Student: The target is a DUF4437 domain-containing protein from Betaproteobacteria: MKPQCPALAILVALIASPLWADDAVFLNPGQLIWQAAPPTLPKGAKLAVLRGDPAKSGPFTIRLSVPAGYKVPPHRHSRAESVTVISGSFHLGLGDRIDKAKAHELKAGGYRYLPAEVHHYAVARTRGVIQIEGEGPFDIHYLDPADKPEGK

The starting design is a 76-residue minibinder: MTRRERLNYLKYDIEYALWSLKQAYRIVVLQTNQKLATSSSGRIRRAALRRLRDAKRQYLAVRAELQAIRAWVISQ

The two are predicted to dock like this:
């Protein structure tokens, strides 16, 4: 059962993208606006939007900044995603449980692409930043409902 | 589903909606300010300022509704 309220999707659509939403974007790191990540992610992450809106249909680019030891438990997305490691080191793996022995360690410049619905997880080995690109809406569905963070 | 479970799902959905609404507003502000910084057109400048005003009005109105719903859920 999907515990979604239809009014929530309608409310996001009320703030339409401006006519220039598809203009070229130029950003140096100091120009990024960092905010608390959504309540769908474990505590401790910060999120910056580079392009688009991850909550809406259409292409988006975001960055997540996370502390060392930060974990996103096994989950899936309804859409494909690309991840680039901007800084730090991450264990990125496939499957239904975290297994660092089978995970791939990616460092700055590292890249990972996942098709839609692939089960995966992430563990920050160090403090780090990843860039995520995809087609919105950017959702997260944890395999174990107990892993779903409490809302904030 | 019990009433307590329904209230817990609603609380979670409201927090995500508040976060999503704030992000949508901030993204419009970011994109519009970038347009203002790179355009010399008076027509575009007026449209951008109007968009900022309208986005703020829309954001505040919807935020007030979501905050009222959250307050009601907390009081249950």
């Amino acid at each position: 059962m999907k515990p979604q309220c239809p009014a929530l999707a309608i409310l996001v659509a009320l703030i339409a993208s401006p006519l220039w939403a598809d203009d070229a974007v130029f950003l140096n790191p100091g120009q990024l606006i960092w905010q608390a990540a959504p309540p769908t992610l474990p505590k401790g992450a910060k999120l910056a939007v580079l392009r688009g809106d991850p909550a809406k249909s259409g292409p988006f680019t975001i960055r997540l900044s996370v502390p060392a030891g930060y974990k996103v438990p096994p989950h899936r997305h309804s859409r494909a995603e690309s991840v680039t490691v901007i800084s730090g080191s991450f264990h990125l793996g496939l499957g239904d449980r975290i297994d660092k022995a089978k995970a791939h360690e990616l460092k700055a410049g590292g890249y990972r692409y996942l098709p839609a619905e692939v089960h995966h997880y992430a563990v920050a080995r160090t403090r780090g930043v990843i860039q995520i690109e995809g087609e919105g809406p950017f959702d997260i569905h944890y395999l174990d409902p107990a892993d779903k963070p409490e809302g904030k | 589903m019990t009433r307590r479970e329904r209230l817990n799902y609603l609380k979670y959905d409201i927090e995500y909606a508040l976060w999503s609404l704030k992000q949508a507003y901030r993204i419009v502000v970011l994109q519009t300010n970038q347009k203002l910084a790179t355009s010399s057109s008076g027509r575009i400048r007026r449209a951008a300022l109007r968009r900022l005003r309208d986005a703020k009005r829309q954001y505040l109105a919807v935020r007030a509704e979501l905050q009222a719903i959250r307050a009601w859920v907390i009081s249950q």

Where do they meet?

Tutor: The binder's first helix runs along target loops, meeting Gln35 through Thr40, Asp53 and Trp20, plus strand residues Leu47 and Val49. Its second helix touches target Leu11, Ile15 and Trp20. All structures and outcomes here are computed, not measured.

Student: What does Trp19Lys do in the first helix?

Tutor: The modelled interface deteriorates sharply. Binder Trp19 hydrogen-bonds to the backbone of target Ala36 and rests against Ala37, Pro38, Pro39 and Leu47. With lysine, no reliable binding arrangement emerges, probably because a thin, charged chain cannot replace a broad ring against prolines.

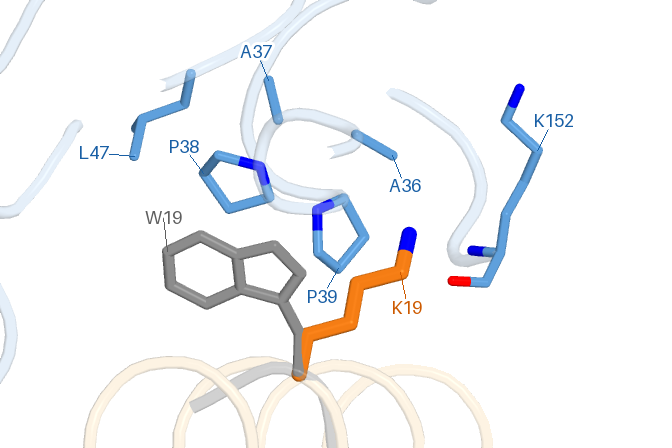
Trp19Lys is overlaid on the earlier pose, with the old side chain gray, the new one orange and target residues, including Ala36, Pro38, Pro39 and Leu47, blue. Here and below, any dashes link polar atoms that lie close in one sampled model; the text counts only contacts that most of the models share.

Student: And Ile27Leu, further along that helix?

Tutor: It causes a large deterioration. Binder Ile27 sits against target Val49 and Asp53, and leucine leaves the binder's placement uncertain. Both are hydrophobic and equal in size, so the branching pattern may matter.

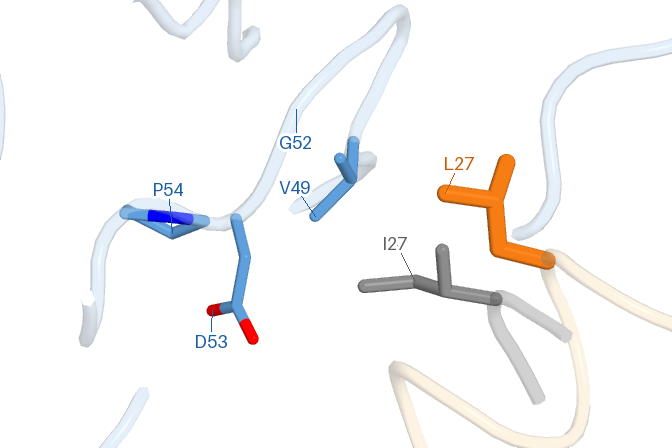
Ile27Leu is shown with target Val49, Gly52, Asp53 and Pro54.

Student: How does Asp13Met fare?

Tutor: The modelled interface deteriorates greatly. Binder Asp13, in the first helix, only grazes target Pro3, Gln4, Cys5 and Leu8, yet the variant has no dependable pose. Such faint contacts don't explain the loss.

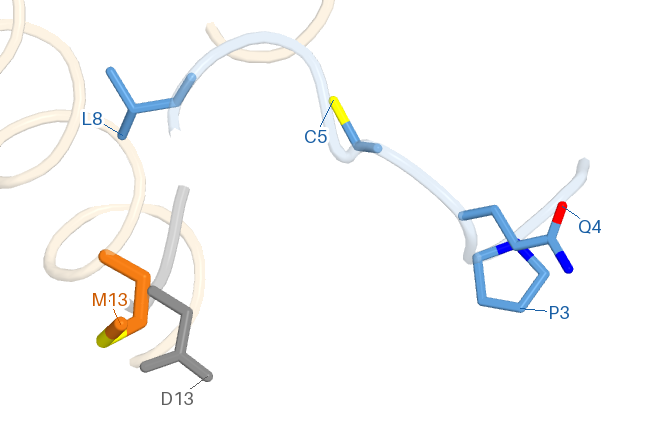
Asp13Met appears beside target Pro3, Gln4, Cys5 and Leu8.

Student: What about Gln31Phe, late in the first helix?

Tutor: A steep deterioration follows. Binder Gln31 touches target Ala21 and hydrogen-bonds through its own backbone to target Trp20. Phenylalanine has the same backbone, so the variant's uncertain docking may reflect added bulk or lost polarity.

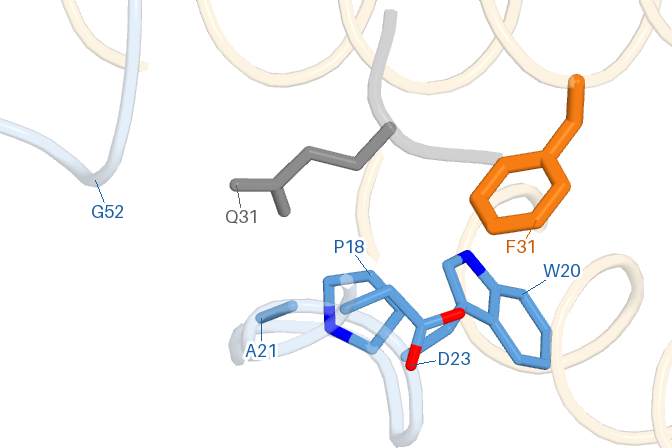
Gln31Phe is laid onto the earlier pose near target Pro18, Trp20 and Ala21.

Student: And Ser20Ala, in the middle of that helix?

Tutor: The modelled interface improves, making this the best design so far. Serine brushes target Val12 and Ala55, and alanine only Ala55. The contacts explain little, but alanine's preference for helices may steady the segment carrying binder Trp19.

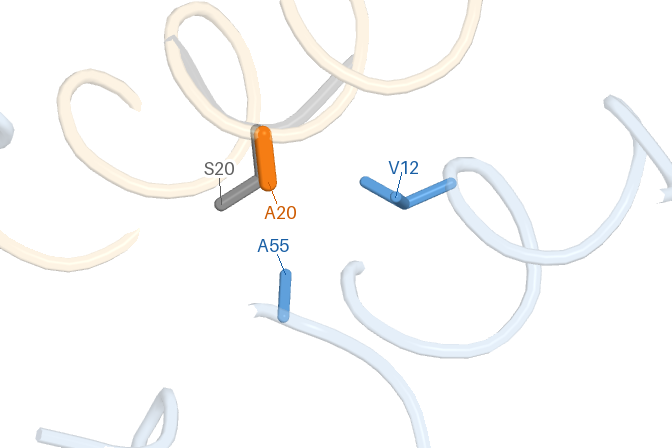
Ser20Ala is drawn with target Val12 and Ala55.

Student: With Ala20 kept, what does Ala48Tyr do?

Tutor: The interface deteriorates badly in the model. Binder Ala48, in the second helix, lies against target Trp20. The variant cannot be placed with confidence, which suggests there is too little room for tyrosine's ring.

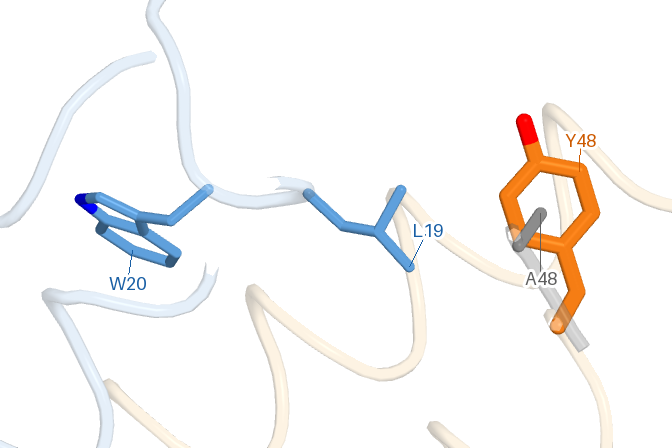
Ala48Tyr is shown beside target Leu19 and Trp20.

Student: What happens with Lys35Arg in the first helix?

Tutor: The modelled interface deteriorates. Both side chains lean on target Trp20 and form a salt bridge with target Asp23, so the contacts don't separate them. Arginine's wider tip may fit less comfortably.

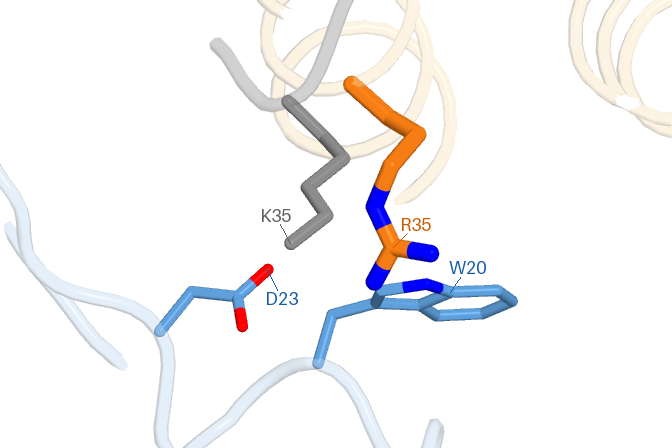
Lys35Arg appears with target Trp20 and Asp23.

Student: And Ile27Asn?

Tutor: Here the deterioration is severe. Isoleucine's fit against target Val49 and Asp53 gives way to an unreliable pose. Since polar asparagine and greasy leucine both fare poorly, the position seems to need isoleucine's shape.

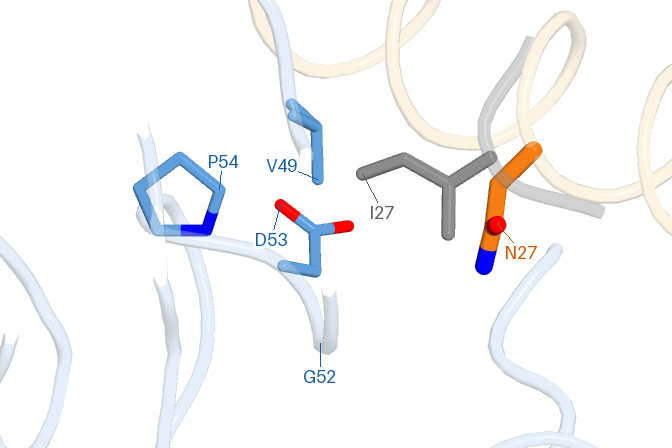
Ile27Asn is pictured among target Val49, Gly52, Asp53 and Pro54.

Student: What comes of Thr32Glu?

Tutor: The modelled interface deteriorates heavily. Binder Thr32, in the first helix, both touches and hydrogen-bonds to target Trp20. Glutamate yields no convincing complex, perhaps being too long, or poorly suited to that ring by its negative charge.

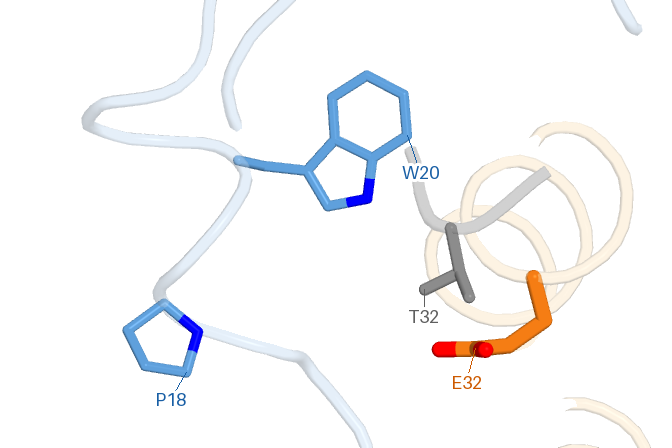
Thr32Glu is drawn beside target Pro18 and Trp20.

Student: How about Gln23Val, midway along the first helix?

Tutor: The modelled interface improves greatly, and this becomes the best design so far. Glutamine hydrogen-bonds to target Gln35 and touches Val49, whereas valine rests on target Pro54. Binder Arg26 and Val29 gain contact with target Ile33, and binder Leu30 with target Leu27, while binder Thr32 stops packing against target Trp20. A compact hydrophobic residue may let the helix settle onto this nonpolar surface.

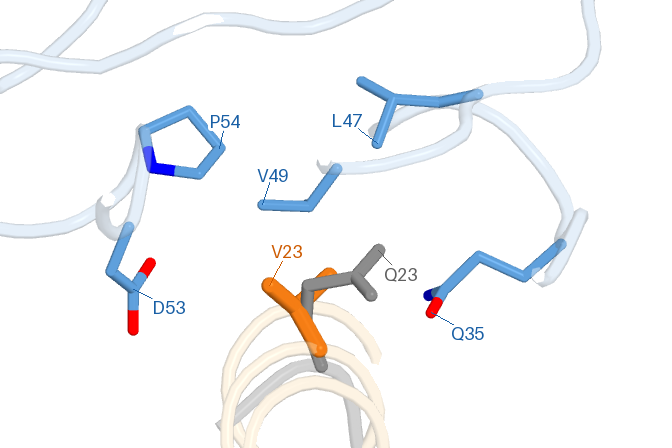
Gln23Val is shown with target Gln35, Val49 and Pro54.

Student: Carrying Ala20 and Val23, what does Val62Leu do?

Tutor: It brings a large deterioration. Binder Val62, in the second helix, meets target Leu11, but leucine finds no lasting partner. The binder shifts, its Leu21 and Ala24 losing target Ile15 and its Ile27 losing target Val49. A new contact between binder Ile44 and target Asp23 apparently cannot compensate.

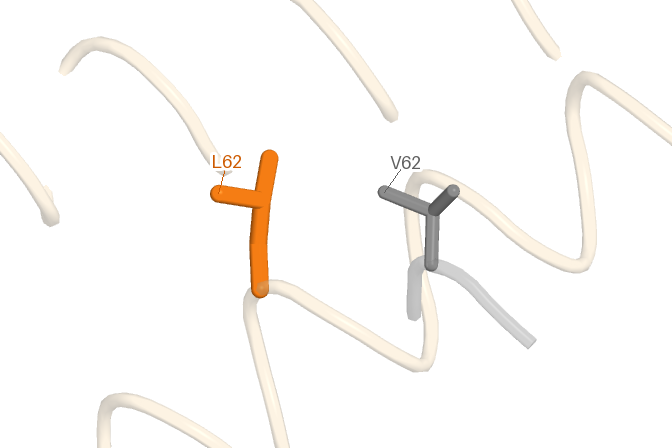
Val62Leu is shown with the old binder laid onto the new pose and no target residue near enough to draw.

Student: And Tyr9Lys, early in the first helix?

Tutor: The modelled interface holds about level, so tyrosine stays. Tyrosine touches target Gln4, while lysine makes no consistent contact, and binder Tyr59 also loses target Ile15. Those contacts seem to contribute little.

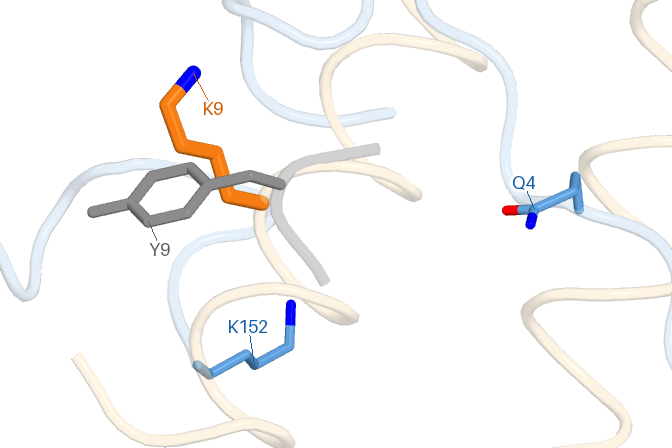
Tyr9Lys appears with target Gln4 and Lys152.

Student: What does Arg26Asn do in that helix?

Tutor: It improves the modelled interface and joins the best design so far. Arginine lies against target Ile33 and Gln35 and hydrogen-bonds to the backbone of target Trp34. Asparagine keeps the Ile33 contact and hydrogen-bonds to Gln35. The pose moves, parting binder Ala24 from target Ile15 and binder Val62 from target Leu11. The shorter polar side chain may suit the spacing to this loop better.

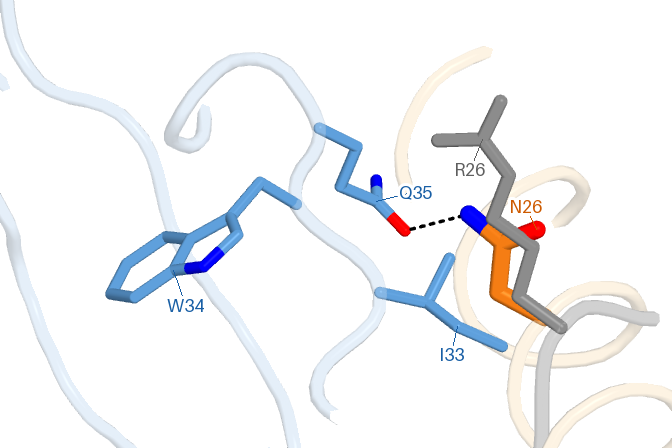
Arg26Asn is drawn with target Ile33, Trp34 and Gln35.

Student: What about Tyr9Lys with Asn26 in place?

Tutor: The modelled interface is essentially unchanged, and the substitution is not kept. Neither residue holds a steady target contact now. Binder Leu21 gains target Val12 and binder Leu66 gains target Leu8, without evident benefit.

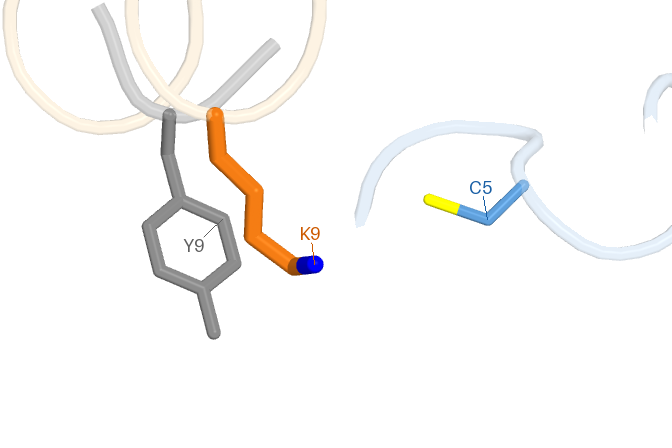
Tyr9Lys is pictured near target Cys5.

Student: And Glu15Asp, in the same helix?

Tutor: The interface fares about the same in the model, so glutamate remains. Glutamate touches target Pro39, while the shorter aspartate loses that contact and lies near the similarly charged target Glu150. Any repulsion appears to cost little.

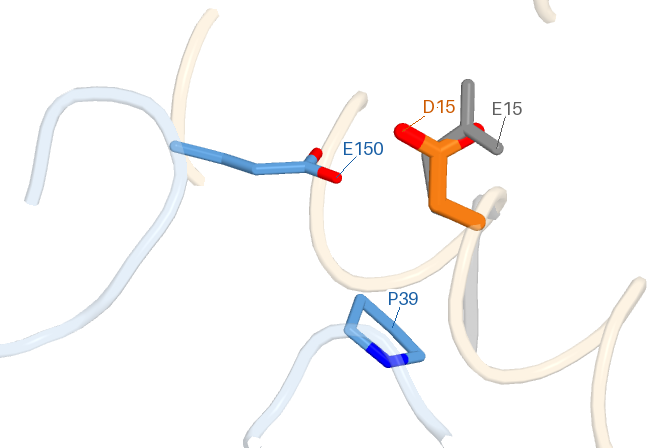
Glu15Asp is shown with target Pro39 and Glu150.

Student: How does Leu30Phe turn out?

Tutor: The modelled interface deteriorates. Either residue reaches from the first helix to target Leu27 and Ile33, but the bulkier ring seems to displace the binder. Binder Tyr12, Lys22 and Asn26 lose their packing against target Pro39, Gln35 and Ile33, respectively. Binder Ala24, Val28 and Thr32 pick up target Ile15, Pro18 and Trp20, apparently a poor exchange.

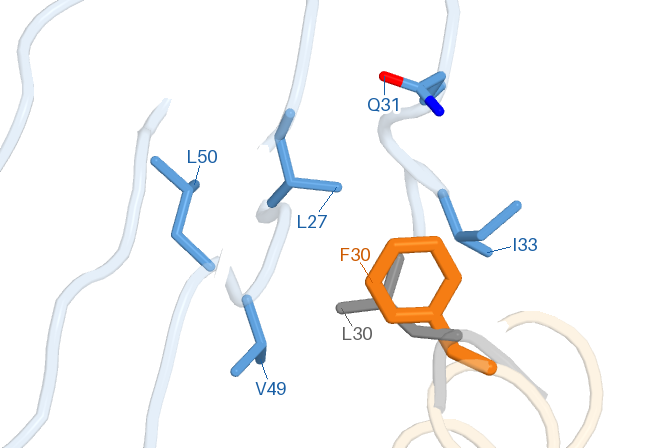
Leu30Phe appears among target Leu27, Ile33, Val49 and Leu50.

Student: Which design comes out best overall?

Tutor: The one carrying Ser20Ala, Gln23Val and Arg26Asn, whose interface is confidently predicted and greatly improved over the start: MTRRERLNYLKYDIEYALWALKVAYNIVVLQTNQKLATSSSGRIRRAALRRLRDAKRQYLAVRAELQAIRAWVISQ

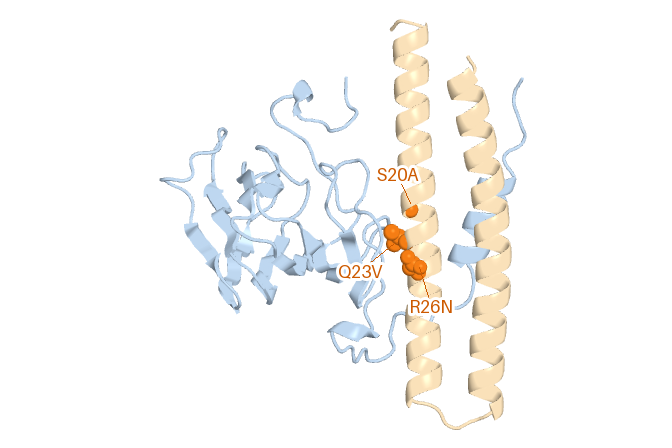
The whole final complex shows the target in pale blue and the binder in pale orange, with side chains that differ from the start as orange spheres.

Student: So what does this target want from a binder?

Tutor: The predictions favor a first helix that carries most of the interface. That means aromatic Trp19 against target Pro38 and Pro39, beta-branched Ile27 against target Val49, and Leu30 against target Leu27 and Ile33. Between them, compact binder residues do well: Ala20, hydrophobic Val23 on target Pro54, and polar Asn26 hydrogen-bonding to target Gln35. Near target Trp20, the models favor keeping binder Gln31, Thr32 and small Ala48, with Lys35 pairing with target Asp23.

Binder positions 9 and 15 tolerate the substitutions tried. The predictions argue against lysine at 19, glutamate at 32, methionine at 13, asparagine at 27 and aromatic rings at 30, 31 or 48. Even the conservative Ile27Leu, Val62Leu and Lys35Arg harm the modelled interface, so similar chemistry does not guarantee a similar fit.